Engineer: How does an antibody grip a helical surface that mixes acidic, basic and aromatic side chains? Covering the rings risks burying charges without partners.

Analyst: That is the problem posed by this target, a helix-turn-helix transcriptional regulator from Bifidobacterium adolescentis. Every structure and binding outcome here is computed, not measured.

Engineer: The target sequence is: MQIIGYMTSHRKQHLEATDVAREFGYGREHFCRLFRKATGKTFKEFLTDLRLDDACRKLSGSSVSIASIARECGFPDTRALQTAVQRKYGIRAQEYRERYENRN

The starting Fv, numbered sequentially along each chain, is: VH: QVQLQQSGADLVRPGASVKLSCTASGFSVSGYWMHWVKQRPEQGLEWIGRINAGNGEIKYAPKFQDKATLTADTSSNTAYLQLSSLTSEDTAVYYCGRIQPGDSWGQGTTLTVSS VL: DIVMTQSQKLMSTSVGDRVSITCKASQIVTSSLAWYQQKPGQSPKPLIYLGNKRHTGVPDRFTGSGSGTDFTLTINNVQSDDLADYFCLQHSSLPFTFGAGTKLELK

Computed backbone of the complex, before any changes:
Amino acid sequence: MQIIGYMTSHRKQHLEATDVAREFGYGREHFCRLFRKATGKTFKEFLTDLRLDDACRKLSGSSVSIASIARECGFPDTRALQTAVQRKYGIRAQEYRERYENRN
Amino acid sequence: QVQLQQSGADLVRPGASVKLSCTASGFSVSGYWMHWVKQRPEQGLEWIGRINAGNGEIKYAPKFQDKATLTADTSSNTAYLQLSSLTSEDTAVYYCGRIQPGDSWGQGTTLTVSS
Amino acid sequence: DIVMTQSQKLMSTSVGDRVSITCKASQIVTSSLAWYQQKPGQSPKPLIYLGNKRHTGVPDRFTGSGSGTDFTLTINNVQSDDLADYFCLQHSSLPFTFGAGTKLELK
Repeated sequence: MQIIGYMTSHRKQHLEATDVAREFGYGREHFCRLFRKATGKTFKEFLTDLRLDDACRKLSGSSVSIASIARECGFPDTRALQTAVQRKYGIRAQEYRERYENRN
Repeated sequence: QVQLQQSGADLVRPGASVKLSCTASGFSVSGYWMHWVKQRPEQGLEWIGRINAGNGEIKYAPKFQDKATLTADTSSNTAYLQLSSLTSEDTAVYYCGRIQPGDSWGQGTTLTVSS
Repeated sequence: DIVMTQSQKLMSTSVGDRVSITCKASQIVTSSLAWYQQKPGQSPKPLIYLGNKRHTGVPDRFTGSGSGTDFTLTINNVQSDDLADYFCLQHSSLPFTFGAGTKLELK
């Protein structure tokens, strides 16, 4: 789906369902229904998952601060990143880093 | 060191219920998603559900919603899987795991349901 | 439910070979894809997380690749100790689902 490619490319920026719907010529309600049918997720859930993938890669592959990772990955703040990590993995971002850190 | 110690093998009759245990050491079950997975040789691995004892959240796979009950006891640091109305289809090895369904796995509990 | 398909149930190989085990998701799972190794009588052992990151202690001859729906576990320079079952897992959407597994055996 071209919409998913667009979200992947722009995931670090402020991105709203309304703006993406307009970009692809959809009304908002139609876009939201189509998006959920195609992906099984709301727009915001899917965007959070893309941002969380990036954040988890930075947590496991760098020493960049958790606050900086949140900003770099497009989370509104550090708490949003922590909430996303906790919802998905049941742990805080620092514990994710310690558990999955891959150093040579 | 993180360890998950599961209860021993069990042989039970059809129609009964059983409660399997998974005791954690090296971490508190209240801080993690604790997952349960069923394994049968020909049906592979099936995710049963997960529980976070700290916030009380529980999620089940739809297939197991009427079969399985997940509980946890923070004072004994133990997660439990209760299986009800047992049939031969419940004969399997059951694993507990934590975080994503198994960055650490228990050793497994073999359950045999036979008349 | 997201169906995870491992199209090859059994692969025969020789020590020193390079093998590739595939896993395809019926929907996008982004990088929420893990690989596990299981030997007879043992619990699954984690190999790969986030589609391509090795767990601590996993030899670098194990490589994960792919994203979205198409994922590959590659084992370079296969050793006799690598003969096992290999499963993928998606943890992007509930319920979490596993591939049916690929058994790696010696020719």

The first round pairs heavy R50Y in CDR-H2 with heavy D103N in CDR-H3. What happens?

Analyst: The pair is predicted to diminish binding sharply. At the start, heavy R50 only grazes target R87 and K88, while heavy D103 forms a salt bridge with target R99. Both swaps remove a charge, but the variant has no reliable pose, so the cause is unresolved.

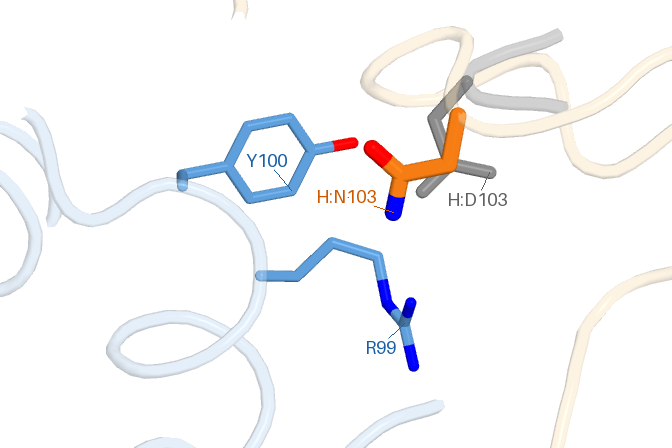
Heavy D103N near target R99 and Y100, with the variant laid onto the earlier pose; close-ups show old side chains gray, new ones orange and target residues blue. In every panel, a dashed line is a polar contact in that particular model; the discussion ignores those that don't recur across predictions.

Engineer: What about light Y49D, in the framework?

Analyst: Computed binding goes down. The tyrosine rests against target S60 and Y100 and hydrogen-bonds to the Y100 backbone. Aspartate merely brushes target Y89, Y96 and Y100. The position probably needs the reach and broad face of tyrosine.

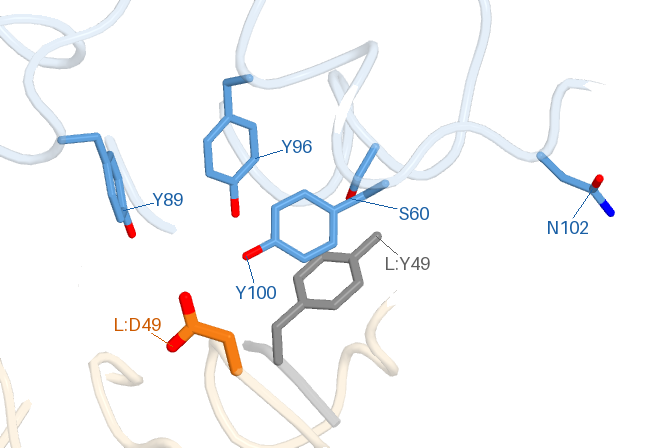
Light Y49D with target S60, Y89, Y96, Y100 and N102.

Engineer: And light Y49H, together with light H91N and S93I in CDR-L3?

Analyst: That design is predicted to bind worse. Light H49 still lies against target Y100 and gains a hydrogen bond to target Y96, but loses S60 and the backbone bond. Light N91 gives up histidine's packing on target Y89. Light I93 leans on target K41, which serine hardly reaches. The lost ring contacts may outweigh the gains.

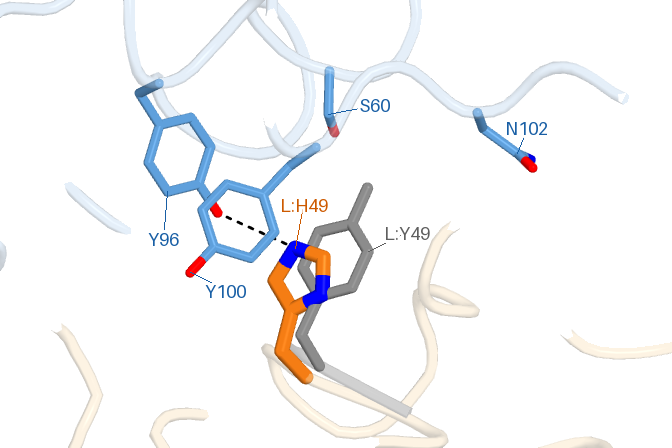
Light Y49H with target S60, Y96, Y100 and N102.

Engineer: How do heavy Y32F in CDR-H1, heavy D103G and light Y49L fare?

Analyst: Computed binding falls steeply, and no dependable pose emerges. Heavy Y32 normally sits against target I91 and E95, hydrogen-bonding to E95, and phenylalanine lacks its hydroxyl. Glycine cannot bridge to target R99, and leucine has no ring for target Y100. Their shares of the loss cannot be separated.

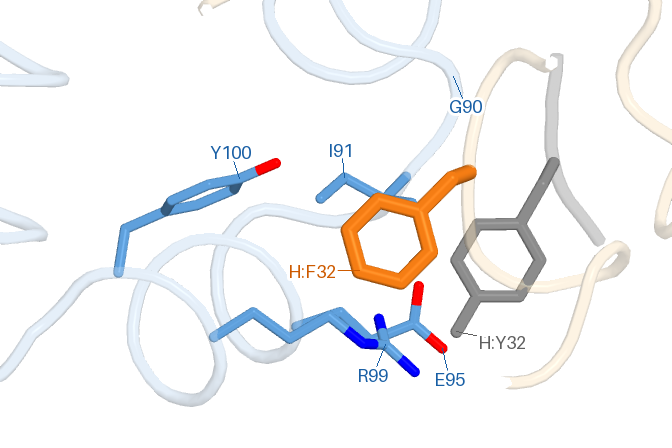
Heavy Y32F with target G90, I91, E95, R99 and Y100.

Engineer: Next comes light L50T in CDR-L2, with light S93I.

Analyst: This is predicted to bind far worse, and the model cannot place it confidently. Light L50 nestles against target C56 and R57, with a backbone hydrogen bond to R57. Shorter, polar threonine may fill that space poorly, though the second swap, beside target K41, could also contribute.

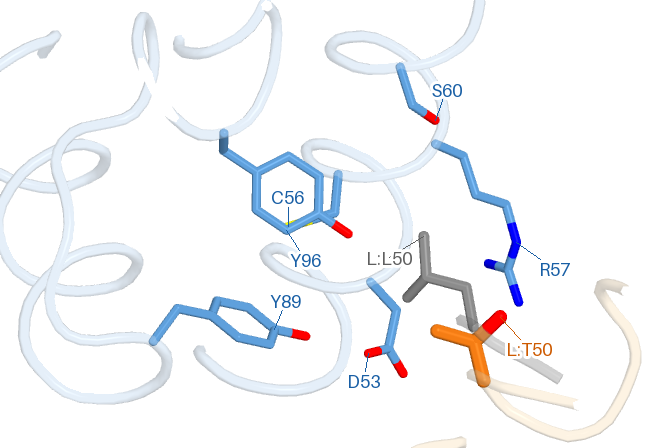
Light L50T with target D53, C56, R57, S60, Y89 and Y96.

Engineer: What does light S93D do alone?

Analyst: It is predicted to diminish binding greatly. The serine has only a glancing contact with target K41, and an acid might seem a natural partner for that lysine. Yet no credible pose results, and the contacts do not explain why.

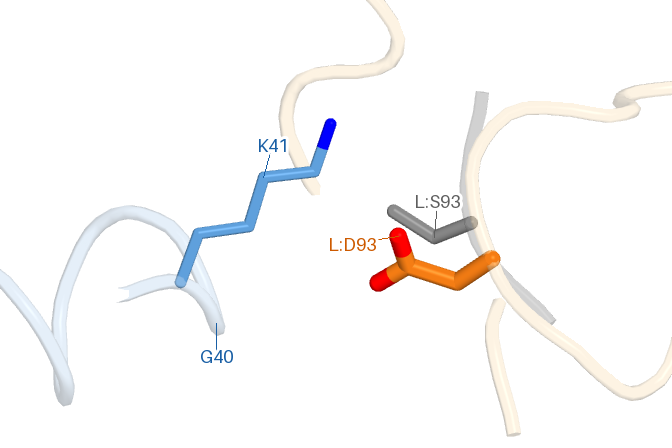
Light S93D with target G40 and K41.

Engineer: And light L50K alone?

Analyst: Computed binding goes far down, leaving no trustworthy pose. Lysine brings a positive charge to the spot where leucine meets target C56 and the positive R57. With the swap isolated, the inference is that this spot favors leucine's compact, nonpolar shape.

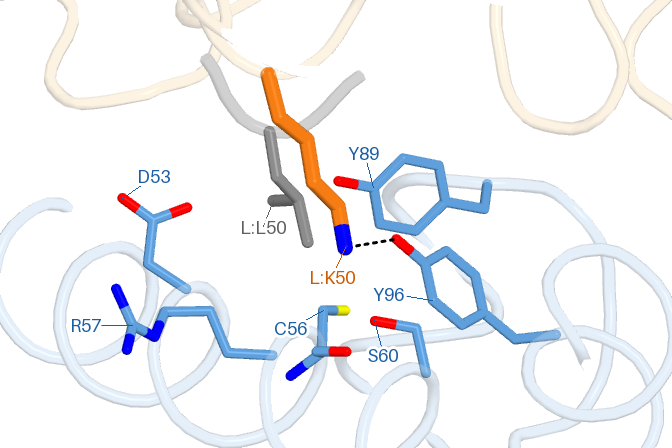
Light L50K with target D53, C56, R57, S60, Y89 and Y96.

Engineer: What about heavy D103V with light I28P in CDR-L1?

Analyst: Together they are predicted to boost binding, and this becomes the running best. Light P28 keeps isoleucine's contact with target F46 and trades target I4 for T39. Heavy V103 has no steady partner, so the salt bridge to target R99 is dispensable in this setting.

Nearby, heavy P101 settles against target Y89, I91 and Y96, while heavy I99 leaves Y89 and heavy W33 loses its bond to the target R87 backbone. The new nonpolar packing may help, but neither swap earns the credit alone.

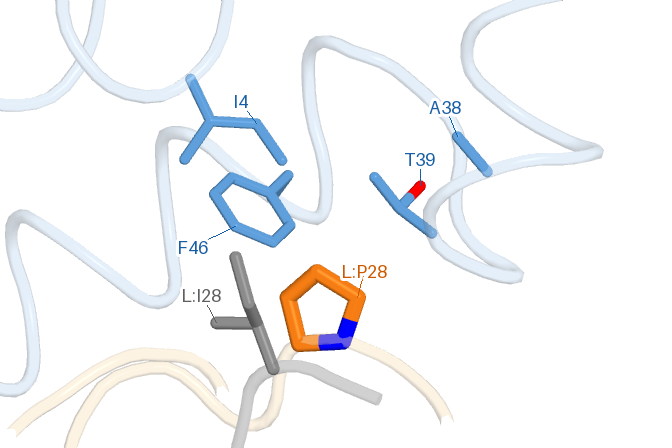
Light I28P with target I4, A38, T39 and F46.

Engineer: On that design, how do heavy W33I in CDR-H1 and light L50Q do?

Analyst: They are predicted to bind much worse, with no convincing pose. Isoleucine removes the flat ring covering target Y89 and G90, and glutamine puts a polar amide where leucine meets target C56 and R57. Either could be costly.

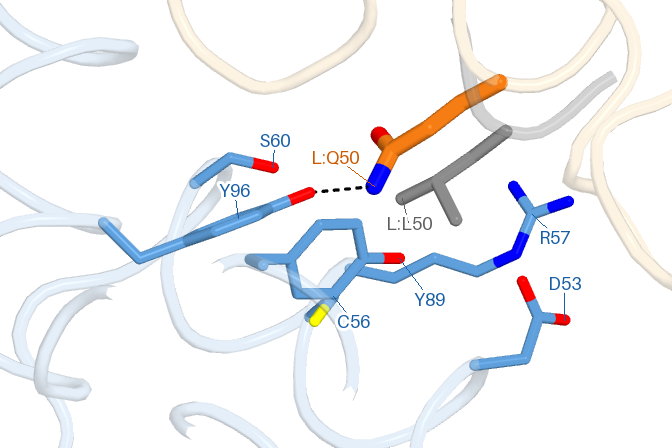
Light L50Q with target D53, C56, R57, S60, Y89 and Y96.

Engineer: Then heavy G102I in CDR-H3, with light N52S in CDR-L2?

Analyst: Computed binding holds about level, so the running best stands. The glycine's backbone bond to target Y100 and the asparagine's bond to target R57 both disappear, and neither replacement finds a lasting contact. Heavy P101 also leaves target Y89, I91 and Y96. In apparent compensation, heavy I99 meets target R99 and heavy Q100 bonds to the target K88 backbone.

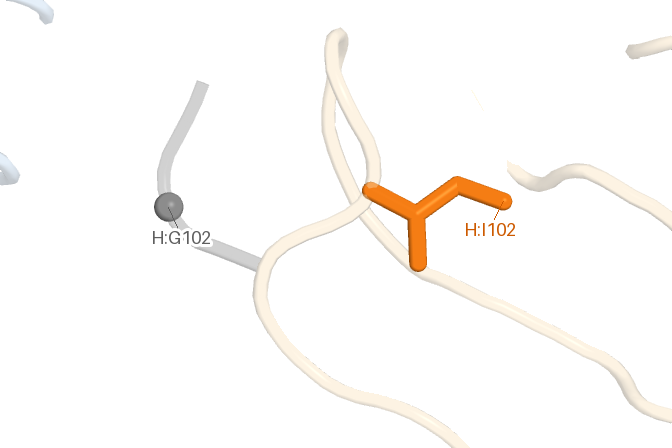
Heavy G102I, with the old binder laid onto the new pose and no target residue close enough to draw.

Engineer: What about light K53Q, in CDR-L2?

Analyst: Computed binding goes up, making this the running best. Lysine scarcely touches target R57 and S60, whereas glutamine lies against R57. Light L50 adds contact with target D53, although light N52 loses its bond to R57. Removing a positive charge beside the arginine plausibly allows a closer approach.

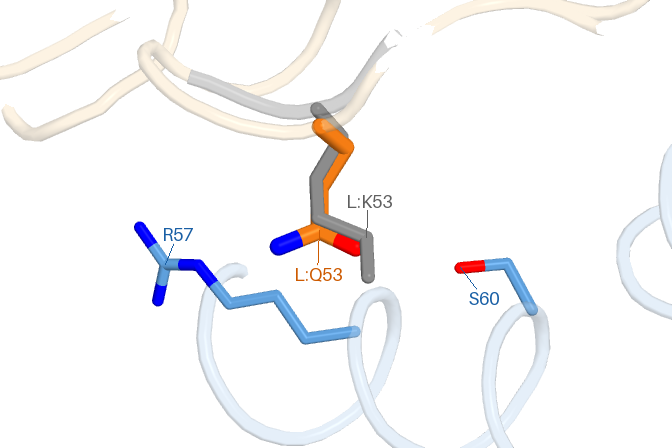
Light K53Q with target R57 and S60.

Engineer: Now heavy W33F, heavy G102L and light Q53I?

Analyst: The trio is predicted to bind better, and all three carry into the running best. Heavy F33 still covers target Y89 and G90 but drops tryptophan's contact with K88. Light I53, uncharged like glutamine, stays against target R57. Heavy L102 has no steady contact, where glycine had only faint ones.

Around them, heavy I99 meets target R99, heavy Q100 bonds to the target K88 backbone, and light N52 regains target R57. Heavy Y32 loses a bond to target R99, and heavy P101 leaves target Y89 and I91. The gain cannot be assigned to one swap.

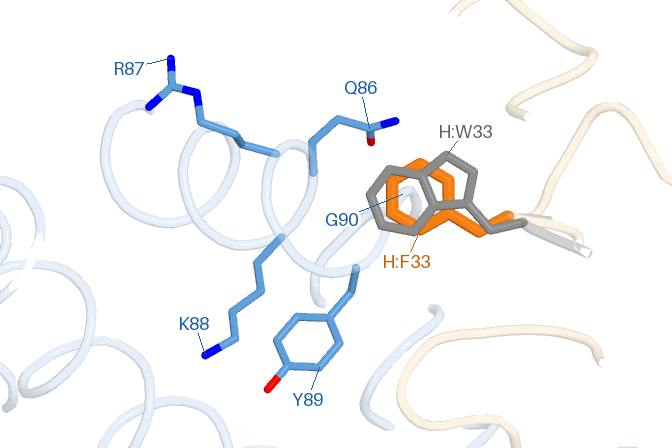
Heavy W33F with target Q86, R87, K88, Y89 and G90.

Engineer: How about heavy Y32M, heavy R50S and light H55I in CDR-L2?

Analyst: These are predicted to diminish binding. Methionine only skims the target, giving up tyrosine's packing on I91, E95 and R99 and its bond to E95. Light I55 loses histidine's contact with target Y100, and heavy S50 loses an already marginal touch. Heavy N52 gains a bond to the target G90 backbone, apparently too little to offset two lost rings.

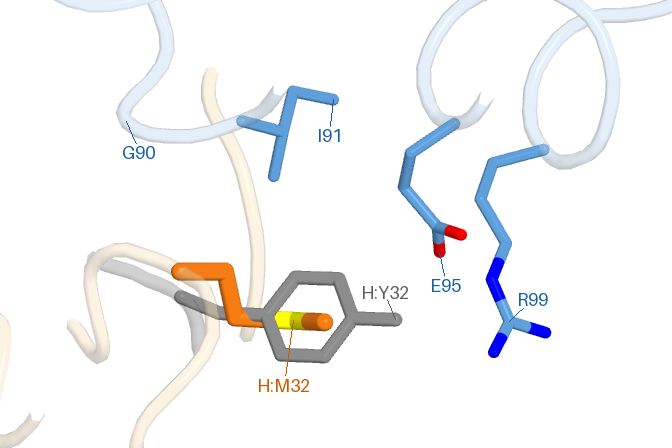
Heavy Y32M with target G90, I91, E95 and R99.

Engineer: And light L50Y?

Analyst: Computed binding drops heavily, and no pose is reliable. Leucine now fits against target D53, C56 and R57. Since shorter, charged, polar and aromatic replacements all appear in much poorer predictions, the site probably depends on its particular size and nonpolar shape.

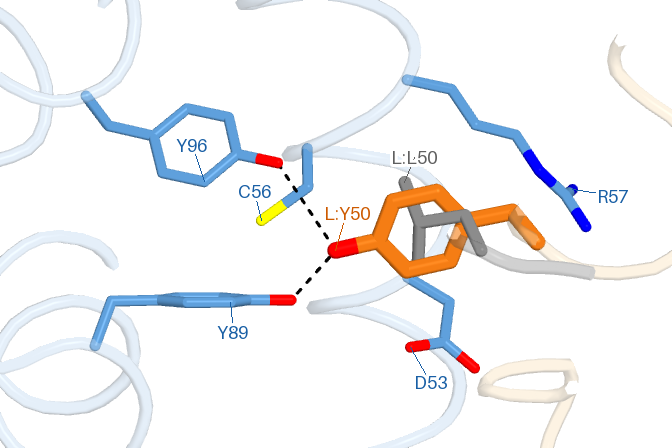
Light L50Y with target D53, C56, R57, Y89 and Y96.

Engineer: What of heavy G31D in CDR-H1, with heavy R98Y in CDR-H3?

Analyst: That pair is predicted to bind worse. Heavy D31, like glycine, only grazes target G90 and I91. Heavy Y98 removes a like charge near target R99, which it hardly touches, and heavy Y32 regains a bond to R99. These changes look harmless or helpful, so the contacts leave the loss unexplained.

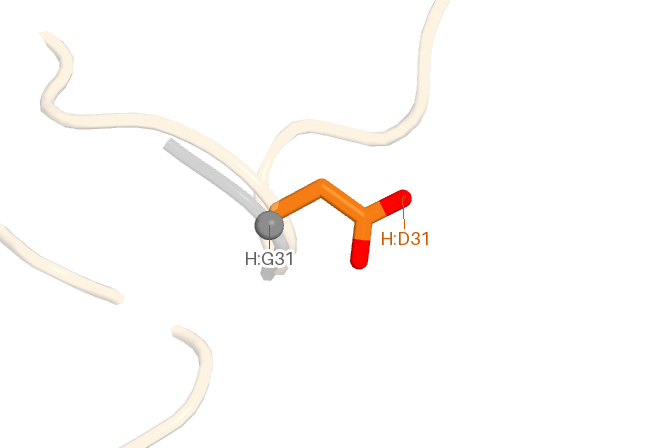
Heavy G31D, with no target residue close enough to draw.

Engineer: Which design comes out best overall?

Analyst: The one carrying heavy W33F, G102L and D103V with light I28P and K53I. It has a confident modelled interface and is predicted to bind far better than the start. Its sequence is: VH: QVQLQQSGADLVRPGASVKLSCTASGFSVSGYFMHWVKQRPEQGLEWIGRINAGNGEIKYAPKFQDKATLTADTSSNTAYLQLSSLTSEDTAVYYCGRIQPLVSWGQGTTLTVSS VL: DIVMTQSQKLMSTSVGDRVSITCKASQPVTSSLAWYQQKPGQSPKPLIYLGNIRHTGVPDRFTGSGSGTDFTLTINNVQSDDLADYFCLQHSSLPFTFGAGTKLELK

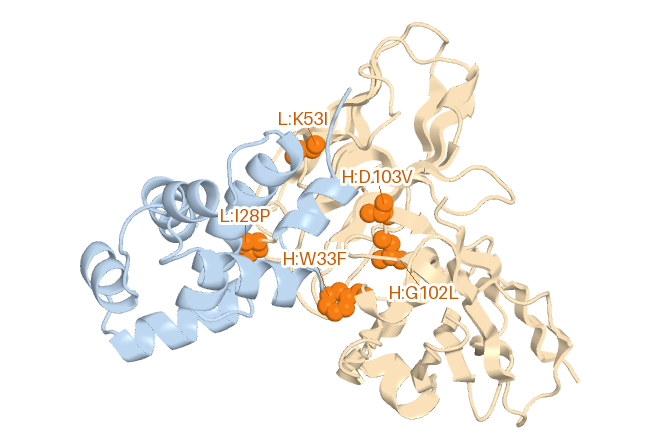
The whole final complex, target pale blue and binder pale orange, with side chains that differ from the start as orange spheres.

Engineer: So what does this target want from a binder?

Analyst: Around target D53, C56 and R57, the predictions favor leucine at light 50 and an uncharged side chain at light 53, with light T30, S31 and N52 supplying hydrogen bonds. They favor tyrosine at light 49 against target S60 and Y100.

With less direct evidence, because those swaps come in groups, they favor tyrosine at heavy 32 for target E95, a ring at heavy 33 over target Y89 and G90, and histidines at light 55 and 91 against target Y100 and Y89. In the best model, light P28 covers target F46, while heavy I99, P101 and V103 give target Y100 nonpolar company.

The predictions argue against replacing light L50 or Y49, and against aspartate at light 93. Pairing charges on paper is an unreliable guide here: the best design does without the starting salt bridge and keeps heavy R98 beside target R99.